Side-chain swaps in a minibinder against a DUF433 protein

The surface this binder covers on its target, a bacterial DUF433 domain-containing protein, is mostly helical. It combines leucine, alanine, phenylalanine and methionine with polar and charged residues, and includes a loop near the N-terminus.

Target sequence: MSKLLERITINPRQCGGRPCIRGMRIRVSDVLDLFAAGLSSEQILEELPDLEMDDLRATLAYASRKLNHPVLLA

Starting minibinder, 87 residues: SEEEERRKKIRLIAKILYEMAKEPDIPKDVLLEIVEIALVLVENSEKLGKKAAEEVKSIYEEIEKEGADLEAAVKRLKKAIEKILSQ

A model of the two together, with the target as the first chain:
Amino acid sequence: MSKLLERITINPRQCGGRPCIRGMRIRVSDVLDLFAAGLSSEQILEELPDLEMDDLRATLAYASRKLNHPVLLA
Amino acid sequence: SEEEERRKKIRLIAKILYEMAKEPDIPKDVLLEIVEIALVLVENSEKLGKKAAEEVKSIYEEIEKEGADLEAAVKRLKKAIEKILSQ
């Protein structure tokens, strides 16, 4: 079991219950959108300085586990 | 389509993993996490067969060994990710 997934928090009172990073208001989707826009890991860490490199890896680990999950039900 | 969106996610994650695998001196525990993600991608890739999944699983087992040649494992990992990206 990946220790990275421990960095992903789901709180119905925060981020609308969407997966966020370490209890912050930064969503997994926020990070993935930056990757999709072409930003490097270094550029993302500059944009979101509260994040660590392992947080970026955690978003990838989380996203890979949701490949079969319908977007509407995630 | 949902299948098309799934393939886009696989390619995005695979591309990012490939870039992470190029970093020098990756700690063993981080490398194992990257290989785990790659295994999930291979297992969710319709066009890759059981042989591709077994190769990635073999890489994971090799890295777990004491004294593993991590540089050789990274080379094997990068080739496995290239197969994902060529889909």

All structures here are computed, and every verdict on binding comes from a predicted score for the interface, not from a measurement.

From binder helix 1, L12 and I16 meet target F35, M20 lies against target M53, R57 and L60, and K9 and I10 cover target L67. Binder helix 2 adds V30, E33, I37, V40 and N44. Each variant makes one swap in the template, the best design so far.

The first variant carries I16→A and is predicted to bind more tightly. Alanine keeps both of the isoleucine's partners, target F35 and L60, which suggests that the branched side chain is bulkier than this spot needs. A16 enters the template.

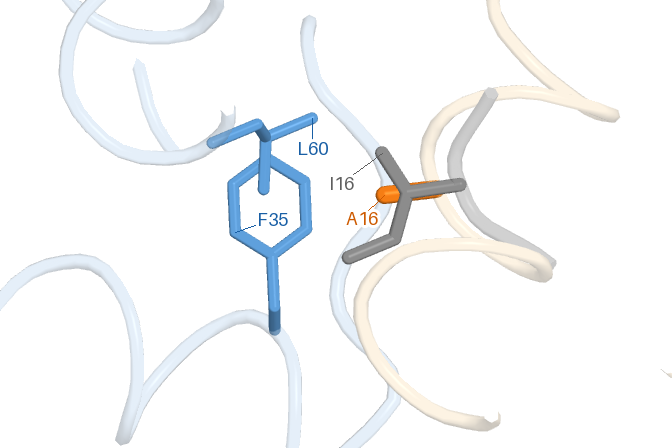
I16→A beside target F35 and L60, with the old side chain gray, the new one orange and target residues blue. Only one of the repeated predictions is pictured each time, with dashes for its possible hydrogen bonds; the text follows the consensus of the predictions, so the two can differ.

With N44→M in helix 2, the modelled interaction gets weaker. Both side chains rest against target L67, so the longer, greasier methionine finds no new partner. A compact polar group may suit this site better.

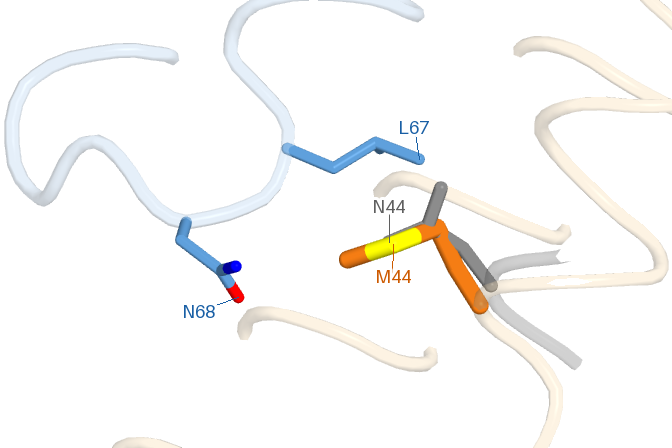
N44→M near target L67 and N68.

L41→F, also in helix 2, brings a large predicted loss. The leucine only grazes target S64 and L67, and with phenylalanine the binder cannot be placed reliably. Light contact need not mean there is room for a ring.

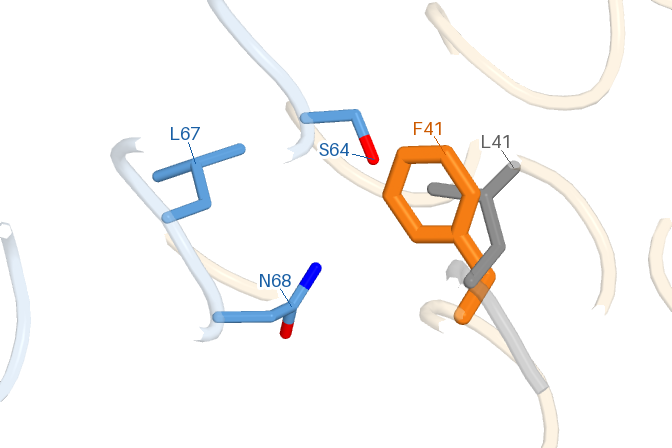
L41→F with target S64, L67 and N68.

Back in helix 1, A16→R is inferior by the score. Arginine still touches target F35 and L60 and adds hydrogen bonds to the backbone of target F35 and L39. Accommodating a long, charged side chain probably costs more than those bonds return. Alanine, the smallest of the three residues compared here, stays.

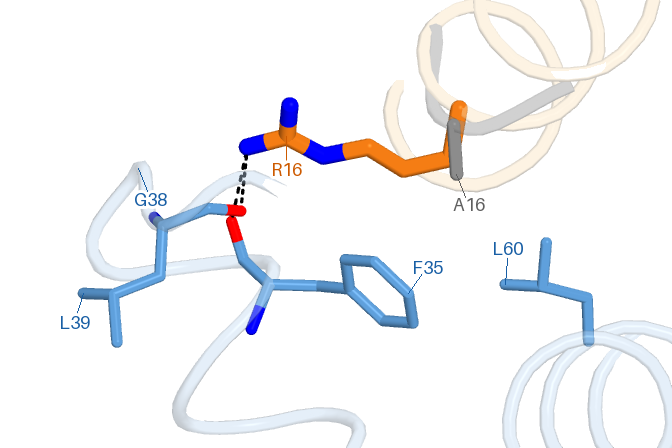
A16→R among target F35, G38, L39 and L60.

The predicted effect of L12→Y is strongly negative. This helix 1 leucine nestles against target L32, F35 and A36, whereas the tyrosine variant yields no trustworthy arrangement of the two chains. The rigid ring may be too large for that nonpolar patch.

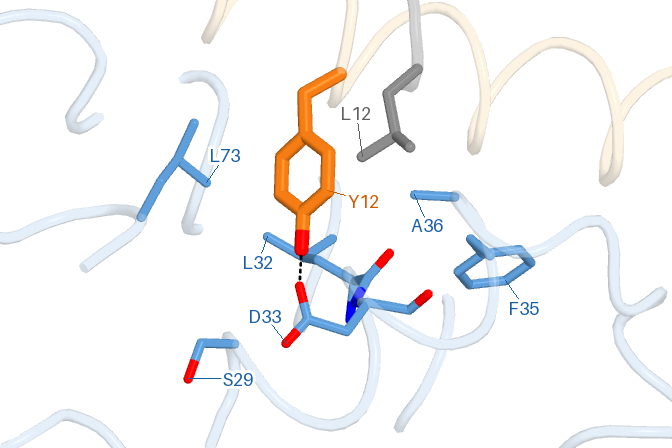
L12→Y with nearby target residues, including L32, F35 and A36.

S86→A leaves the prediction essentially unchanged. Neither residue makes a lasting target contact from this position in helix 4. Binder R6 picks up a contact with target L67, to no evident benefit, and the template keeps its serine.

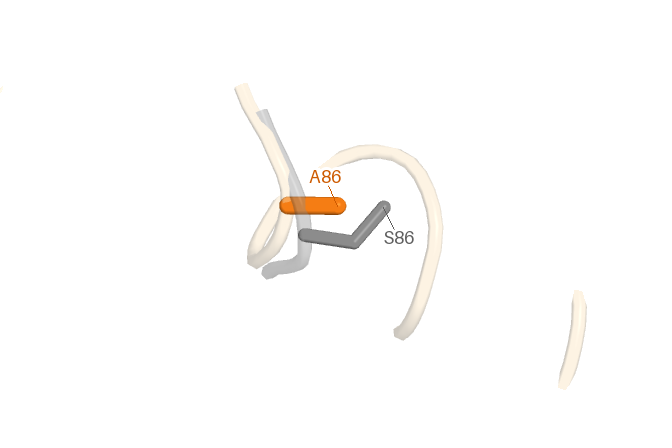
S86→A, with no target residue close enough to draw.

The L12→F variant is predicted to bind far more weakly. Leucine's fit against target L32, F35 and A36 again gives way to an uncertain complex. Since phenylalanine lacks tyrosine's hydroxyl, the ring itself is the likely problem in both.

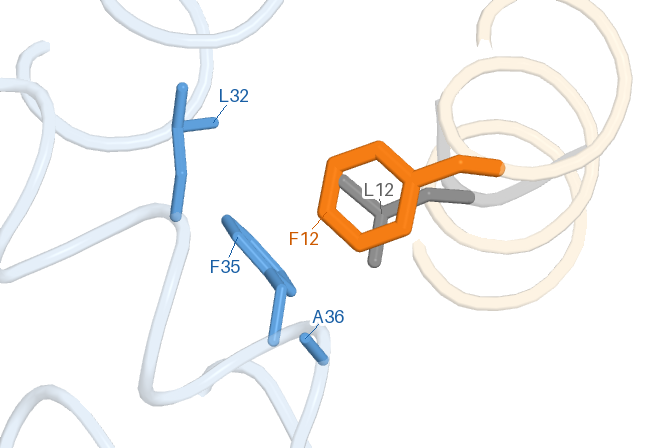
L12→F facing target L32, F35 and A36.

For N44→D, the result is a predicted loss. Aspartate retains the contact with target L67 and forms a hydrogen bond to target N68, so the contacts do not explain the drop. Together with the methionine result, it suggests a preference for a side chain that is polar but uncharged.

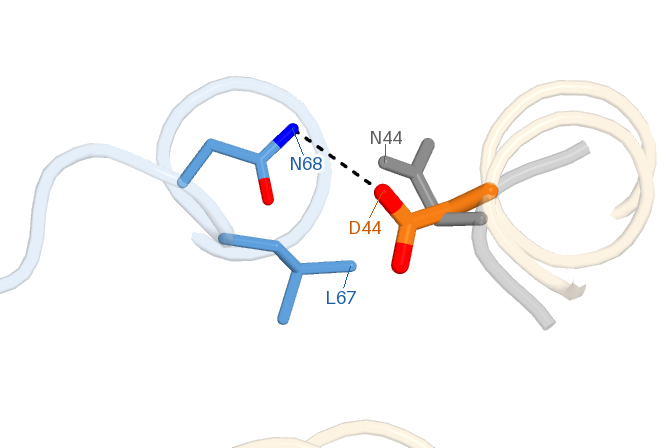
N44→D beside target L67 and N68.

E33→L in helix 2 makes the modelled interaction much weaker. The glutamate touches target L4 but sits near the like charge of target D54, so leucine might seem a natural fit. Yet the variant has no dependable placement, hinting that the polar end of glutamate matters more than the repulsion.

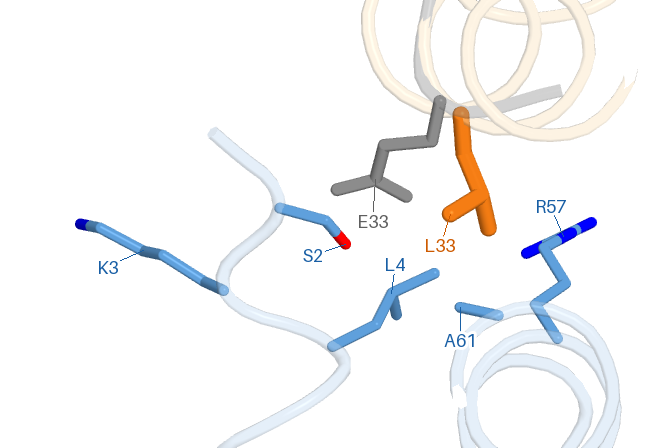
E33→L laid onto the template's pose, with target S2, K3, L4, R57 and A61.

One turn along, E36→K is far inferior by the score. Glutamate only brushes target M1 and R65, but with lysine the docking becomes uncertain. The reversal plausibly turns a loose attraction to that arginine into repulsion.

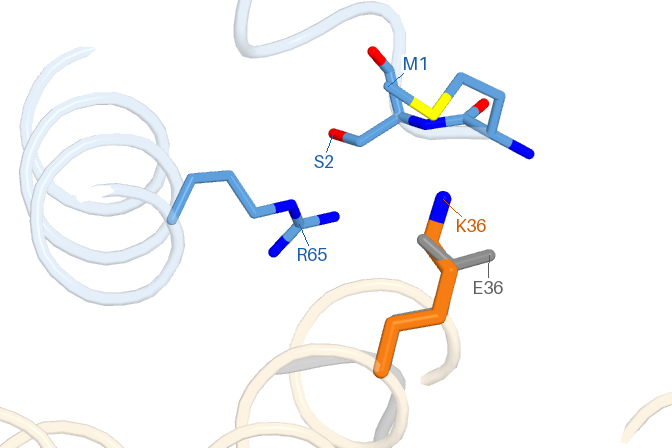
E36→K laid onto the template's pose, with target M1, S2 and R65.

I34→M gives a large predicted gain. Isoleucine at this helix 2 position has no consistent partner on the target, while methionine lies against target R57, probably thanks to its longer, flexible chain. Elsewhere, binder E19 gains a hydrogen bond to target S41, and binder E33 gains one to target S2 while losing its close approach to target D54. M34 is carried forward with A16.

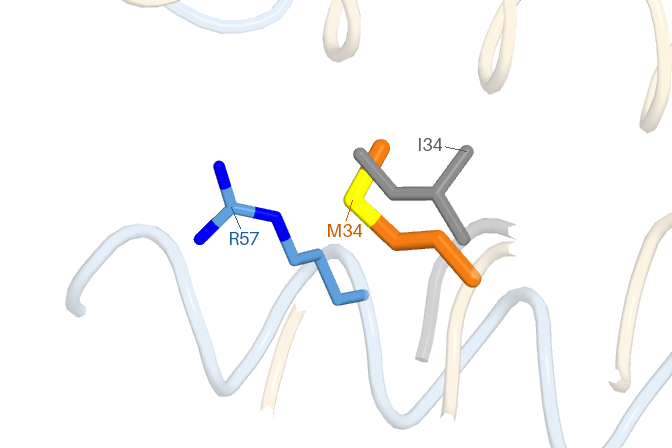
I34→M next to target R57.

With L17→V in helix 1, the design is predicted to bind much more weakly. Leucine sits against target L60, which the shorter valine hardly reaches. Binder M34 also leaves target R57, and binder E19 and E33 lose hydrogen bonds to target S41 and the K3 backbone, respectively. The leucine may help seat both helices.

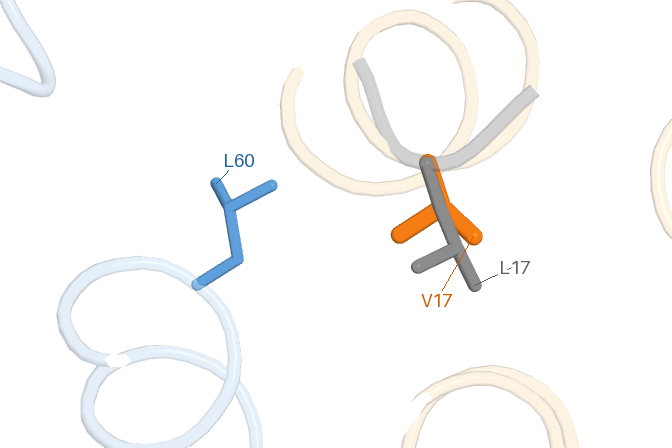
L17→V beside target L60.

A large predicted loss follows E33→F. In this template, glutamate hydrogen-bonds to target S2 and the backbone of target K3 and L4. A phenyl ring cannot make those bonds, and no reliable complex emerges. As with leucine, a nonpolar group seems ill suited to this end of the target.

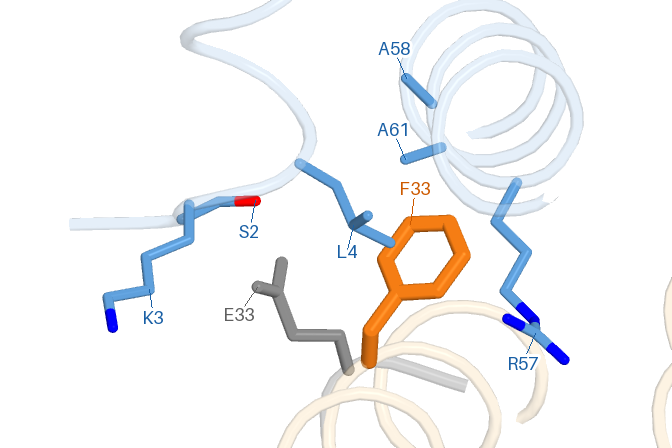
E33→F laid onto the template's pose, with target residues including S2, K3 and L4.

The predicted effect of E36→F is negative. The ring leans on target R65, which glutamate only skims, but binder E33 loses its packing against target S2 and its bonds to the backbone of target K3 and L4. Both swaps at position 36 are consistent with a useful negative charge there.

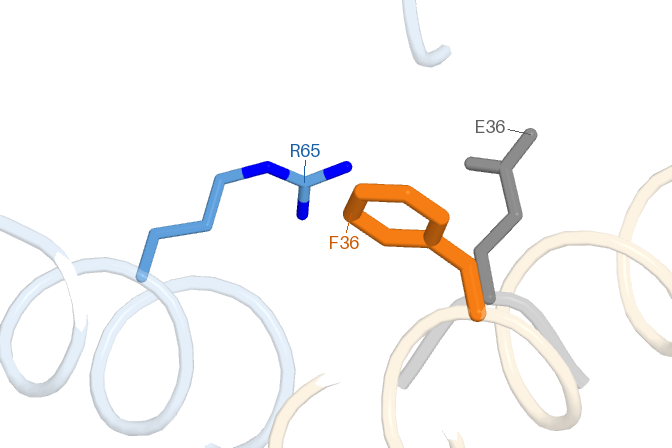
E36→F near target R65.

R6→H, early in helix 1, scores about level with the template. Arginine's hydrogen bond to the backbone of target L67 is exchanged for histidine packing against the same residue. The trade appears even, and R6 remains.

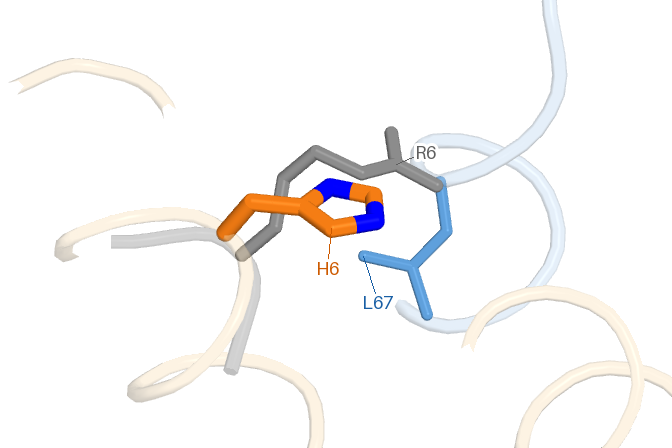
R6→H beside target L67.

With A21→L in helix 1, the modelled interaction gets much stronger. Neither residue keeps a regular contact with the target, so direct contacts do not explain it. Binder R6 and E19 gain packing against target L67 and S40, respectively, while binder M20 loses target F35 and L60, and binder N44 loses target L67. Leucine may adjust the binder's own packing and thus how its helices sit. L21 joins the template.

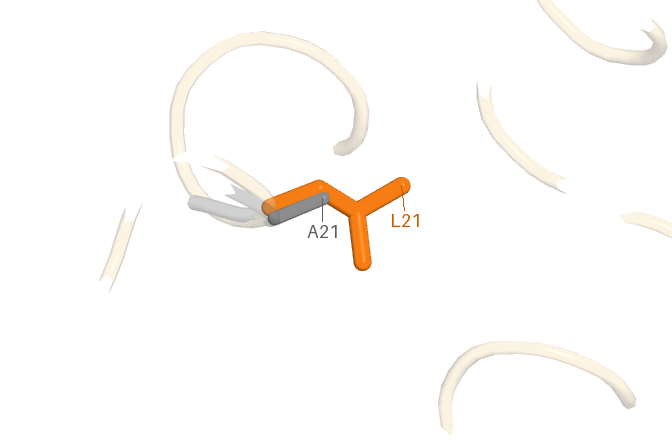
A21→L, with no target residue near enough to show.

The best design overall combines I16→A, A21→L and I34→M. It is predicted to bind far more tightly than the start, and its interface is modelled with confidence.

Final sequence: SEEEERRKKIRLIAKALYEMLKEPDIPKDVLLEMVEIALVLVENSEKLGKKAAEEVKSIYEEIEKEGADLEAAVKRLKKAIEKILSQ

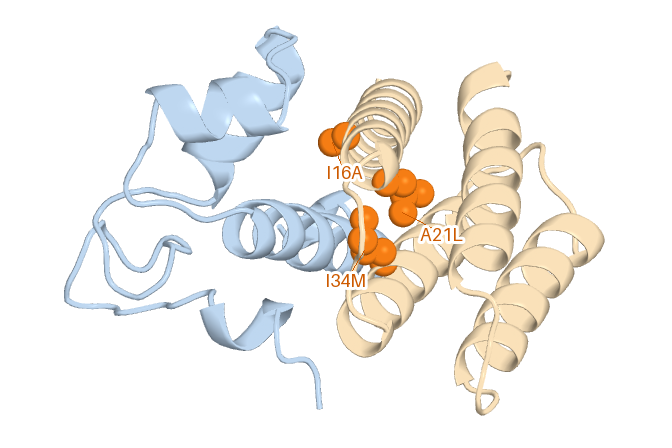
The final complex, with the target pale blue, the binder pale orange and the side chains that differ from the start as orange spheres.

Against this target, the predictions favor two helices with a largely aliphatic contact face. On binder helix 1, that means leucine at 12 against target F35 and A36, a small residue at 16 over target F35 and L60, and leucine at 17 to reach target L60. Leucine is also preferred at 21, apparently for an indirect reason. On helix 2, methionine at 34 reaches target R57. Binder I13, M20, I37 and V40 supply further packing, though no swap tests them.

Around that face, the predictions favor glutamate at binder position 33 for the target's N-terminal residues, glutamate at 36 near target R65, and neutral asparagine at 44 beside target N68. They advise against aromatic rings at 12 or 41, bulk at 16, a shorter side chain at 17, nonpolar residues at 33, and removing or reversing the charge at 36. An added contact or hydrogen bond is not enough in itself for a predicted gain.